Engineer: The target is a DUF6869 domain-containing protein from Stenotrophomonas.

Target sequence: MEFLDRHALASAWVALQSATDGSALQSDSQWSAIQLNMMCIEDPEQAWGSVVEIFELSSDPWVLENLGAGPVETLLGLHGQFALNAIESYMSEKKAFLVVLTHVWRDALSPEVAQGLTSLTKRR

Starting minibinder sequence: MKKITVTVIYKGKTTTFELTVKDEGVEVKELSTDAPEEHRLTLEVLAKSPKGYLVVLIRSAEGDVLSALVPIGKDSTKIKMH

This is the structural model for those sequences.
Amino acid sequence: MEFLDRHALASAWVALQSATDGSALQSDSQWSAIQLNMMCIEDPEQAWGSVVEIFELSSDPWVLENLGAGPVETLLGLHGQFALNAIESYMSEKKAFLVVLTHVWRDALSPEVAQGLTSLTKRR
Amino acid sequence: MKKITVTVIYKGKTTTFELTVKDEGVEVKELSTDAPEEHRLTLEVLAKSPKGYLVVLIRSAEGDVLSALVPIGKDSTKIKMH
Repeated sequence: MEFLDRHALASAWVALQSATDGSALQSDSQWSAIQLNMMCIEDPEQAWGSVVEIFELSSDPWVLENLGAGPVETLLGLHGQFALNAIESYMSEKKAFLVVLTHVWRDALSPEVAQGLTSLTKRR
Repeated sequence: MKKITVTVIYKGKTTTFELTVKDEGVEVKELSTDAPEEHRLTLEVLAKSPKGYLVVLIRSAEGDVLSALVPIGKDSTKIKMH
């Protein structure tokens, strides 16, 4: 959307992770789940930028767990080599992102992508 | 018409949904669960992508949430939540 920005998407997505079922917060933030998932399919560069914004916006363990189990895992499943490259580049400067990767379910990934992820998370 | 089994693993327990994909929409039915009432899950289909995925939102009675993609081209999909 031309008038949506990355910060608005990231903020809504973070809010959604704590929204009570049936609440106004859920209704007001649920669009972010649709949009981020559509971006993972069709615009992985923009999806990754949103992942980074979410990570930098929140240190809540809940949010980081869902970031890993949700859009990061989705990107690895749909655009494995792109996601591996993006993660490697980001972690060279932001090693703390490793915690998000611990929440990715490797059984959801192709063997090649799962091995690549394992290589990224191991010490040298 | 296509039927898809979605198995969600949550807190060590399994819930299985059947999604029936029709031209006019998607019906969701719980087939089985071994989760207690406090961990009961619901699955809602939020959108259908033109590339053959469903965007789903899974919620627990405790308030946990996860969004995910379900490929229409597969008979079954497994999702791990928390």

Analyst: All structures and binding effects discussed here are computed, not measured.

Engineer: The first mutant is L57M, on strand 5 of the binder, where the leucine rests against the target's Gln30. How does it fare?

Analyst: The change is computed to be favorable, and this mutant becomes the running best. Met57 lies against the target's Leu16 instead of Gln30. Methionine is longer and more flexible than leucine, which probably lets it trade a polar neighbor for a better-matched hydrophobic one.

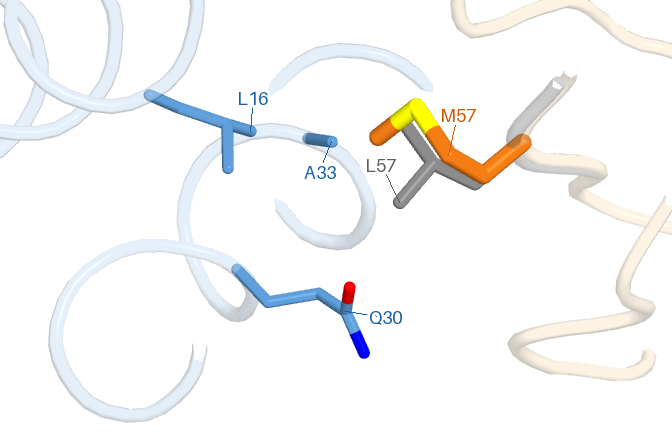
L57M is shown with target Leu16, Gln30 and Ala33, with the old side chain in gray, the new one in orange and target residues in blue. Only one of the repeated predictions is pictured each time, with dashes for its possible hydrogen bonds; the discussion ignores those that don't recur across predictions.

Engineer: With Met57 in place, what about Y53F? That strand 5 tyrosine touches the target's Ile41 and Leu78.

Analyst: It is computed to be neutral, so Tyr53 stays. Phenylalanine meets the same hydrophobic residues, suggesting that the ring makes the contact and the hydroxyl adds little.

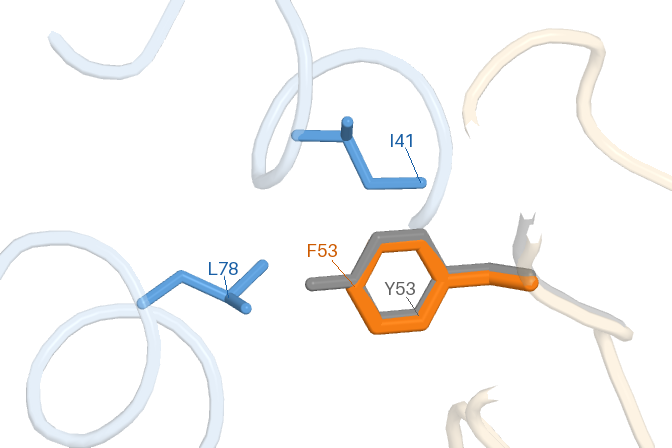
Y53F is shown beside target Ile41 and Leu78.

Engineer: K22T replaces a strand 2 lysine that has no lasting contact with the target. What happens?

Analyst: The prediction hardly moves, and the running best stands. Threonine also stays clear of the target. It generally suits a strand, but that brings no evident gain here.

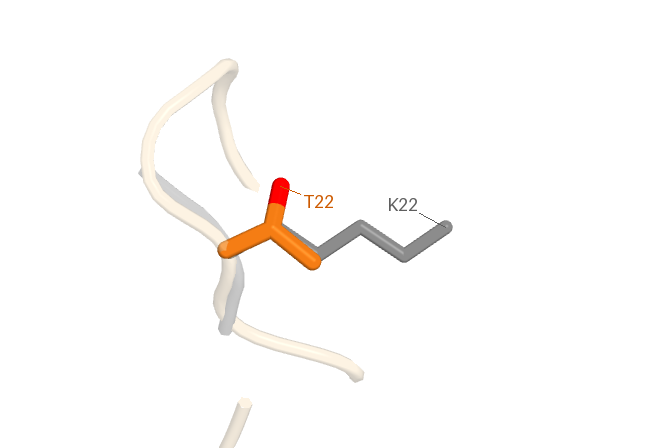
K22T is shown with no target residue near enough to draw.

Engineer: On strand 7, the binder's Ile79 only grazes the target's Trp105. What does I79V do?

Analyst: This is computed to be neutral and is not kept. Valine brushes Trp105 just as lightly, so the carbon it lacks probably contributes little to the interface.

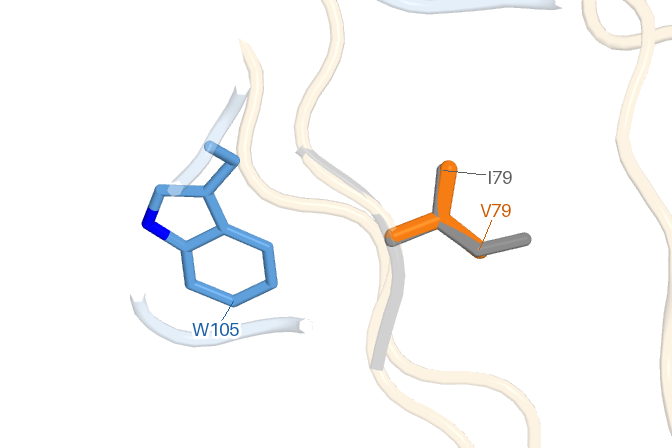
I79V is shown next to target Trp105.

Engineer: How about V55I, on strand 5? The valine sits against the target's Asn37.

Analyst: Predicted binding is about the same, and Val55 remains. Isoleucine keeps Asn37 and also reaches the target's Ile34 and Met38. Elsewhere, binder Pro50 meets Met38, while binder His82 loses its contact with target His103. The gains and the loss may offset each other, or the added contacts may simply be worth little.

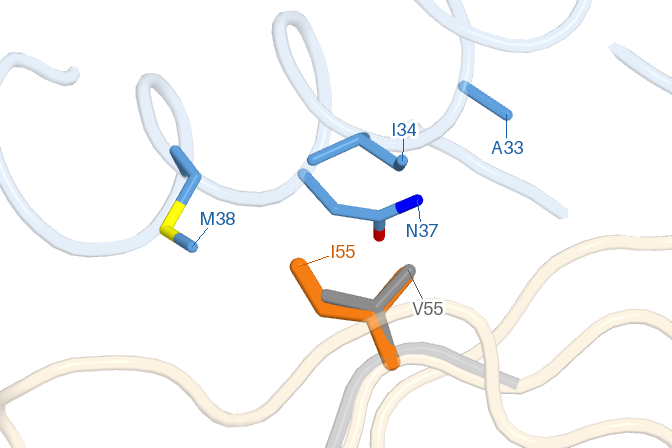
V55I is shown among target Ala33, Ile34, Asn37 and Met38.

Engineer: D64G removes the side chain of a strand 6 aspartate with no regular partner on the target. Does that matter?

Analyst: It is computed to be neutral, so the aspartate is retained. Gly64 makes only glancing contact with the target's Trp62. Neither the lost charge nor the extra backbone freedom seems to have much net effect.

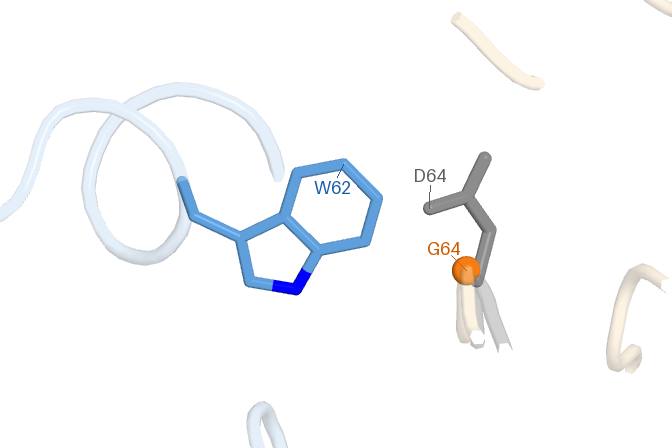
D64G is shown near target Trp62.

Engineer: Further along strand 6, the binder's Leu69 nestles among the target's Asn37, Ile41 and Thr74. What is the result of L69Y?

Analyst: That change is computed to be strongly unfavorable, and the running best keeps Leu69. Tyrosine still touches Thr74 and reaches the target's Leu78, but it gives up Asn37 and Ile41. Binder His82 also parts from target His103. The likely explanation is shape: a long, flat ring with a polar tip may be unable to settle where the compact leucine fits against the target's helices.

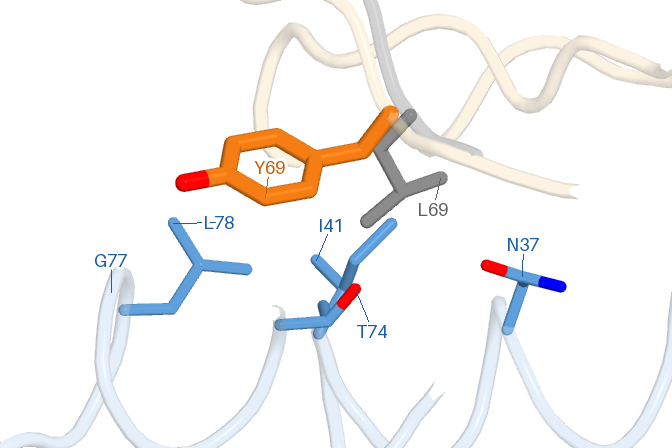
L69Y is shown with target Asn37, Ile41, Thr74, Gly77 and Leu78.

Engineer: The binder's Arg59, on strand 5, lies against the target's Asp21 and Gln26 and forms a salt bridge with the aspartate. How does R59A come out?

Analyst: It is computed to be unfavorable, so Arg59 stays. Alanine holds no consistent contact with the target. The position probably needs length and positive charge to engage the loop carrying Asp21, although this mutant removes both at once and cannot tell us which matters more.

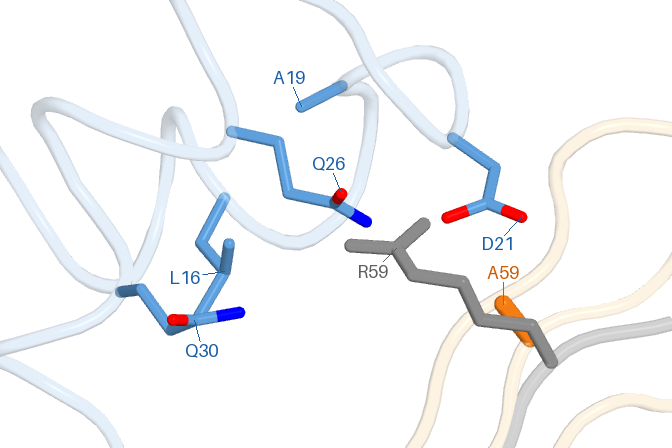
R59A is shown with target residues including Asp21, Gln26 and Gln30.

Engineer: What about A68K? This strand 6 alanine makes only faint contact with the target's Asn37.

Analyst: Lysine here is computed to be favorable, and the running best now carries L57M/A68K. Lys68 forms a salt bridge with the target's Glu73 and a hydrogen bond to the backbone of target Ala69. Its long, positively charged side chain reaches partners that alanine cannot. That seems to outweigh a loss elsewhere, since binder His82 no longer touches target His103 or bonds to its backbone.

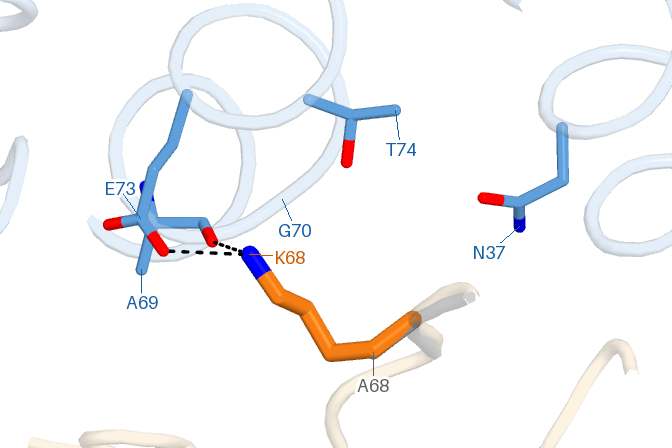
A68K is shown with target Asn37, Ala69, Gly70, Glu73 and Thr74.

Engineer: Y53F comes up again, now alongside Lys68. The binder's Tyr53 still leans on the target's Ile41 and Leu78. What is the outcome in this setting?

Analyst: Once more it is computed to be neutral, and the tyrosine is kept. Phenylalanine preserves those contacts, so the hydroxyl looks dispensable in either background.

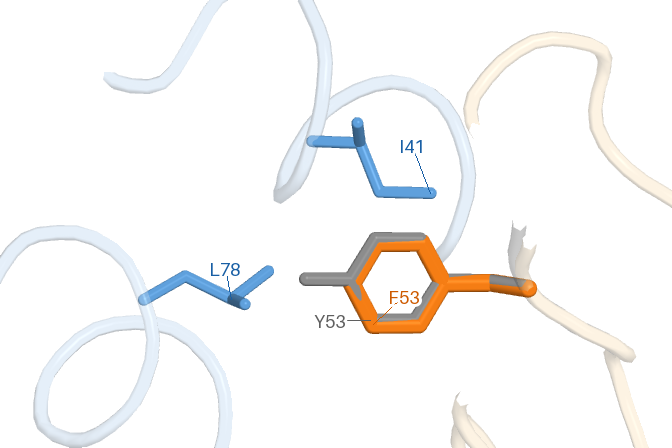
Y53F is shown against target Ile41 and Leu78.

Engineer: On strand 4, the binder's Ser49 touches the target's Met38. What does S49I bring?

Analyst: No appreciable difference is predicted, and Ser49 remains. Isoleucine contacts both Met38 and the target's Ile41, but nearby binder Lys51 stops resting against target Glu42. The added hydrophobic contact may be paid for by disturbing that neighboring loop.

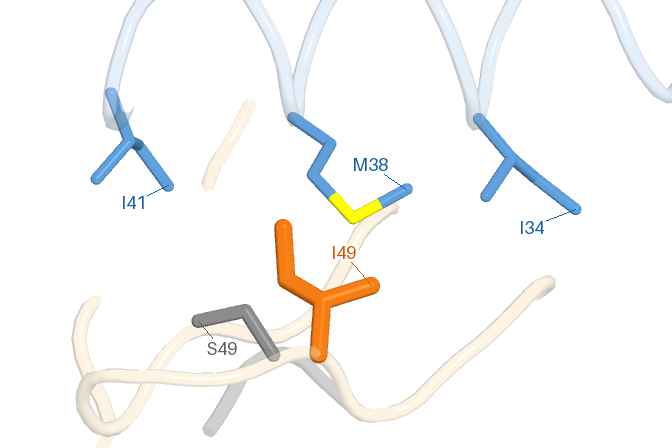
S49I is shown beside target Ile34, Met38 and Ile41.

Engineer: K80Y is on strand 7, where the lysine lies along the target's Trp105. How does that mutant do?

Analyst: The change is computed to be unfavorable and is dropped. Tyr80 touches the target's Trp105, Asp107 and Ala108, and binder His82 also comes against Trp105. However, the binder's Ile9 and Lys78 both lose that tryptophan. My inference is that the ring disrupts an arrangement in which isoleucine and the lysines' hydrocarbon stems cover the indole, and the new contacts do not make up for it.

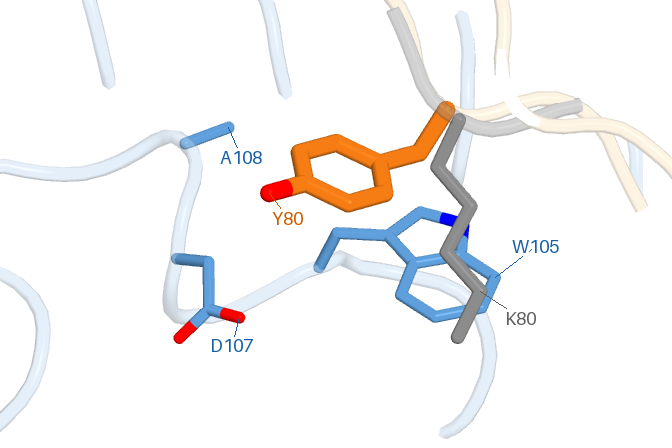
K80Y is shown with target Trp105, Asp107 and Ala108.

Engineer: And I79V on the present running best? The strand 7 isoleucine still only skims the target's Trp105.

Analyst: Neutral again in the predictions, so Ile79 stays. Valine has the same marginal contact. Unlike its binder neighbors Lys78 and Lys80, this residue appears to have little to do with covering the tryptophan.

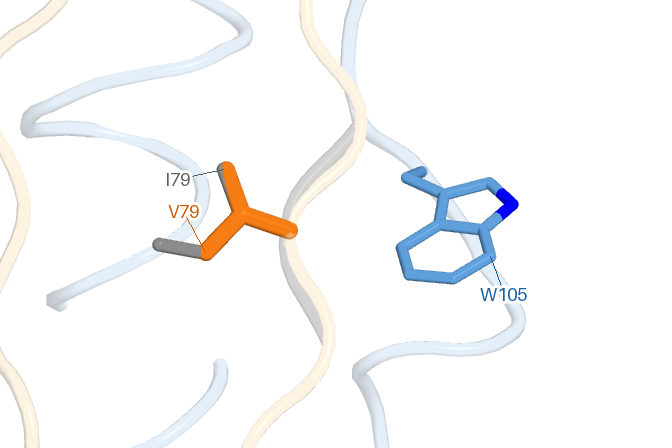
I79V is shown close to target Trp105.

Engineer: E44Q takes the charge off a strand 4 glutamate that just brushes the target's Gln30. What follows?

Analyst: It is computed to be neutral and is not carried forward. Glutamine is similar in size and touches Gln30 just as lightly, which suggests that charge matters little at this edge of the interface.

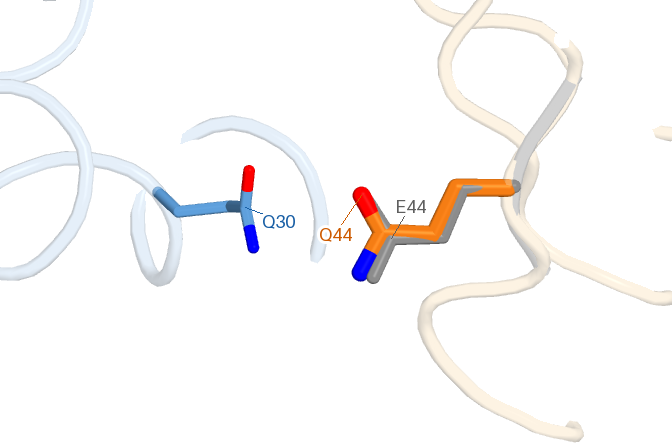
E44Q is shown near target Gln30.

Engineer: The binder's Val65, on strand 6, contacts the target's Gln17 and makes a backbone hydrogen bond to target Asn66. What about V65L?

Analyst: Modelled binding is essentially unchanged, and the valine stays. Leucine keeps both interactions, as is plausible when the hydrogen bond does not use the side chain. Binder Met57 loses its contact with target Leu16 at no evident cost, so that contact may not be the whole explanation for the gain from L57M.

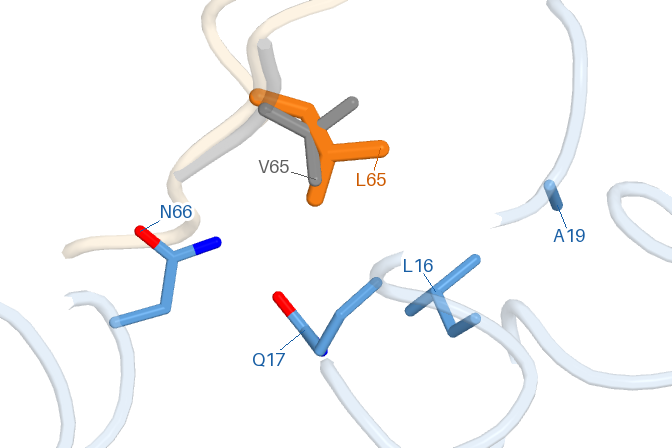
V65L is shown with target Leu16, Gln17, Ala19 and Asn66.

Engineer: Also on strand 6, the binder's Ser67 forms a hydrogen bond with the target's Asn37. How does S67W fare?

Analyst: For all its added bulk, it is computed to be neutral, and Ser67 is retained. Tryptophan gives up the Asn37 bond but lies against the target's Leu16, Gln17 and Ala33 and hydrogen-bonds to Gln30. Binder His82 regains its contact and backbone bond with target His103. Meanwhile, the binder's Ala47, Met57 and Val65 lose the target's Ile34, Leu16 and Gln17, respectively. The ring seems largely to take over surface that its neighbors already cover.

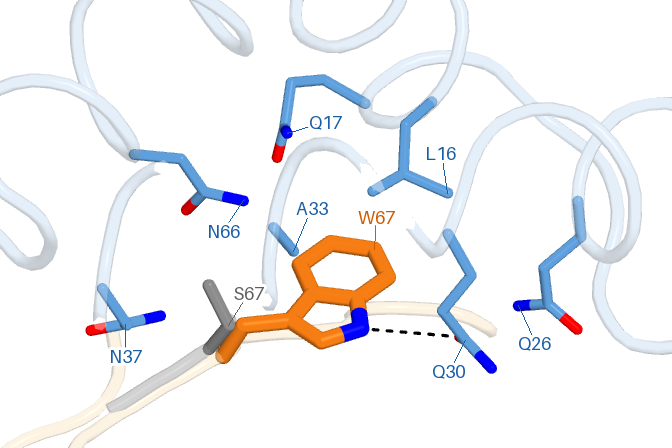
S67W is shown with target residues including Leu16, Gln17, Gln30, Ala33 and Asn37.

Engineer: Back on strand 5, the binder's Met57 touches the target's Leu16. What does M57W do?

Analyst: The two are predicted to be about equal, so methionine stays. Tryptophan keeps Leu16 and adds the target's Ala33. There appears to be room for a larger hydrophobic side chain, but no further reward for filling it.

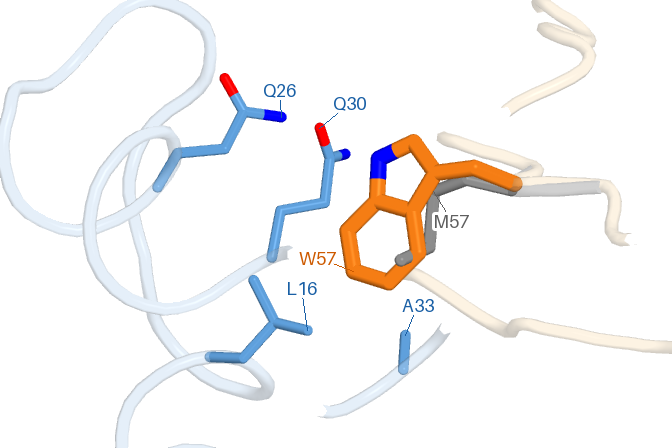
M57W is shown with target Leu16, Gln26, Gln30 and Ala33.

Engineer: S67I is another change to the strand 6 serine that bonds to the target's Asn37. What is the prediction?

Analyst: This one is computed to be unfavorable, leaving the running best as it is. Isoleucine touches the target's Ala33 but cannot supply the hydrogen bond. Binder Met57 loses target Leu16, although binder Arg59 gains a hydrogen bond to target Gln26. Tryptophan also forfeits the Asn37 bond and breaks even, so the difference is probably compensation: its broad contacts and new hydrogen bond repay the loss, while isoleucine offers too little.

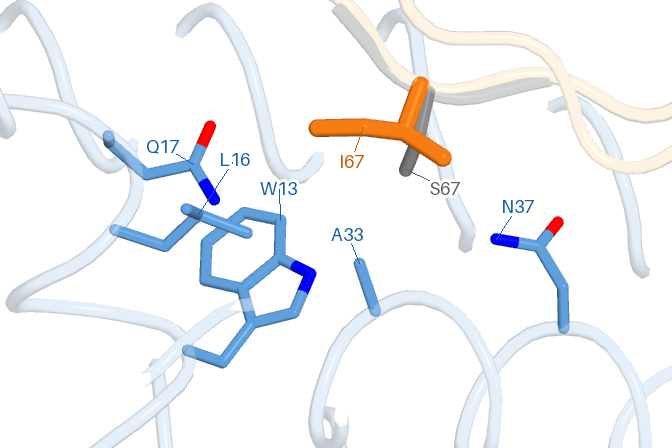
S67I is shown with target Trp13, Leu16, Gln17, Ala33 and Asn37.

Engineer: P50E alters a binder loop, where the proline lightly touches the target's Glu42. How does it turn out?

Analyst: It is computed to be neutral, and Pro50 remains. The new glutamate has no persistent contact with the target. It may point into solvent, which would avoid repulsion from Glu42.

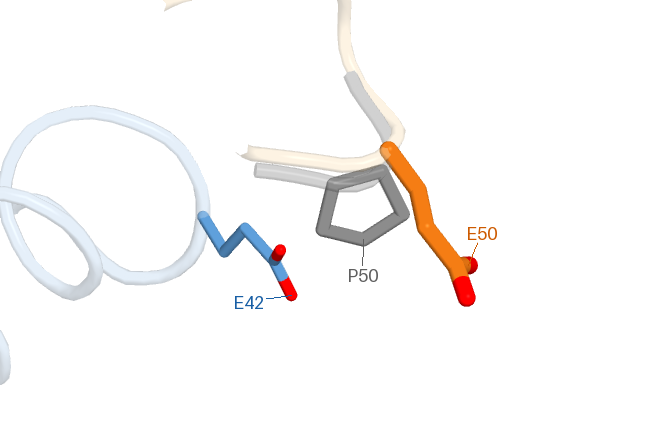
P50E is shown near target Glu42.

Engineer: Which design is best overall?

Analyst: The one carrying L57M/A68K, which is computed to be far more favorable than the starting design and has a confidently predicted interface.

Final sequence: MKKITVTVIYKGKTTTFELTVKDEGVEVKELSTDAPEEHRLTLEVLAKSPKGYLVVMIRSAEGDVLSKLVPIGKDSTKIKMH

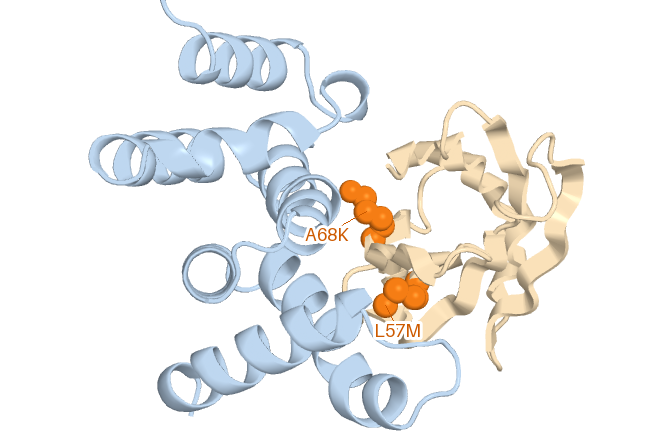
The whole final complex is shown with the target in pale blue, the binder in pale orange and the side chains changed by L57M/A68K as orange spheres.

Engineer: So what does this target want from a binder?

Analyst: The predictions favor a sheet laid across the target's helices, with well-fitted hydrophobic side chains and long charged ones that reach acidic partners. At binder position 57, methionine is preferred to leucine, and tryptophan does about as well; both reach target Leu16. Position 69 favors leucine against the target's Asn37, Ile41 and Thr74, while position 53 accepts tyrosine or phenylalanine against Ile41 and Leu78.

Among polar contacts, the predictions favor binder Arg59 paired with target Asp21, and binder Lys68 paired with target Glu73 and the Ala69 backbone. Position 67 suits a serine bonded to target Asn37, or a tryptophan that supplies other interactions. The modelled interface also includes a backbone bond from binder Val65 to target Asn66, a salt bridge from binder Lys51 to target Glu42, and the binder's Ile9, Lys78 and Lys80 gathered around target Trp105.

The predictions argue most strongly against tyrosine at binder position 69, and also against alanine at 59, isoleucine at 67 and tyrosine at 80. They show little response to the changes at peripheral positions 22, 44, 50, 64 and 79, or to extra hydrophobic bulk at 49, 55 and 65. Touching more of the target is not enough in these models: the favored changes give a side chain a chemically matched partner while leaving the main existing contacts in place.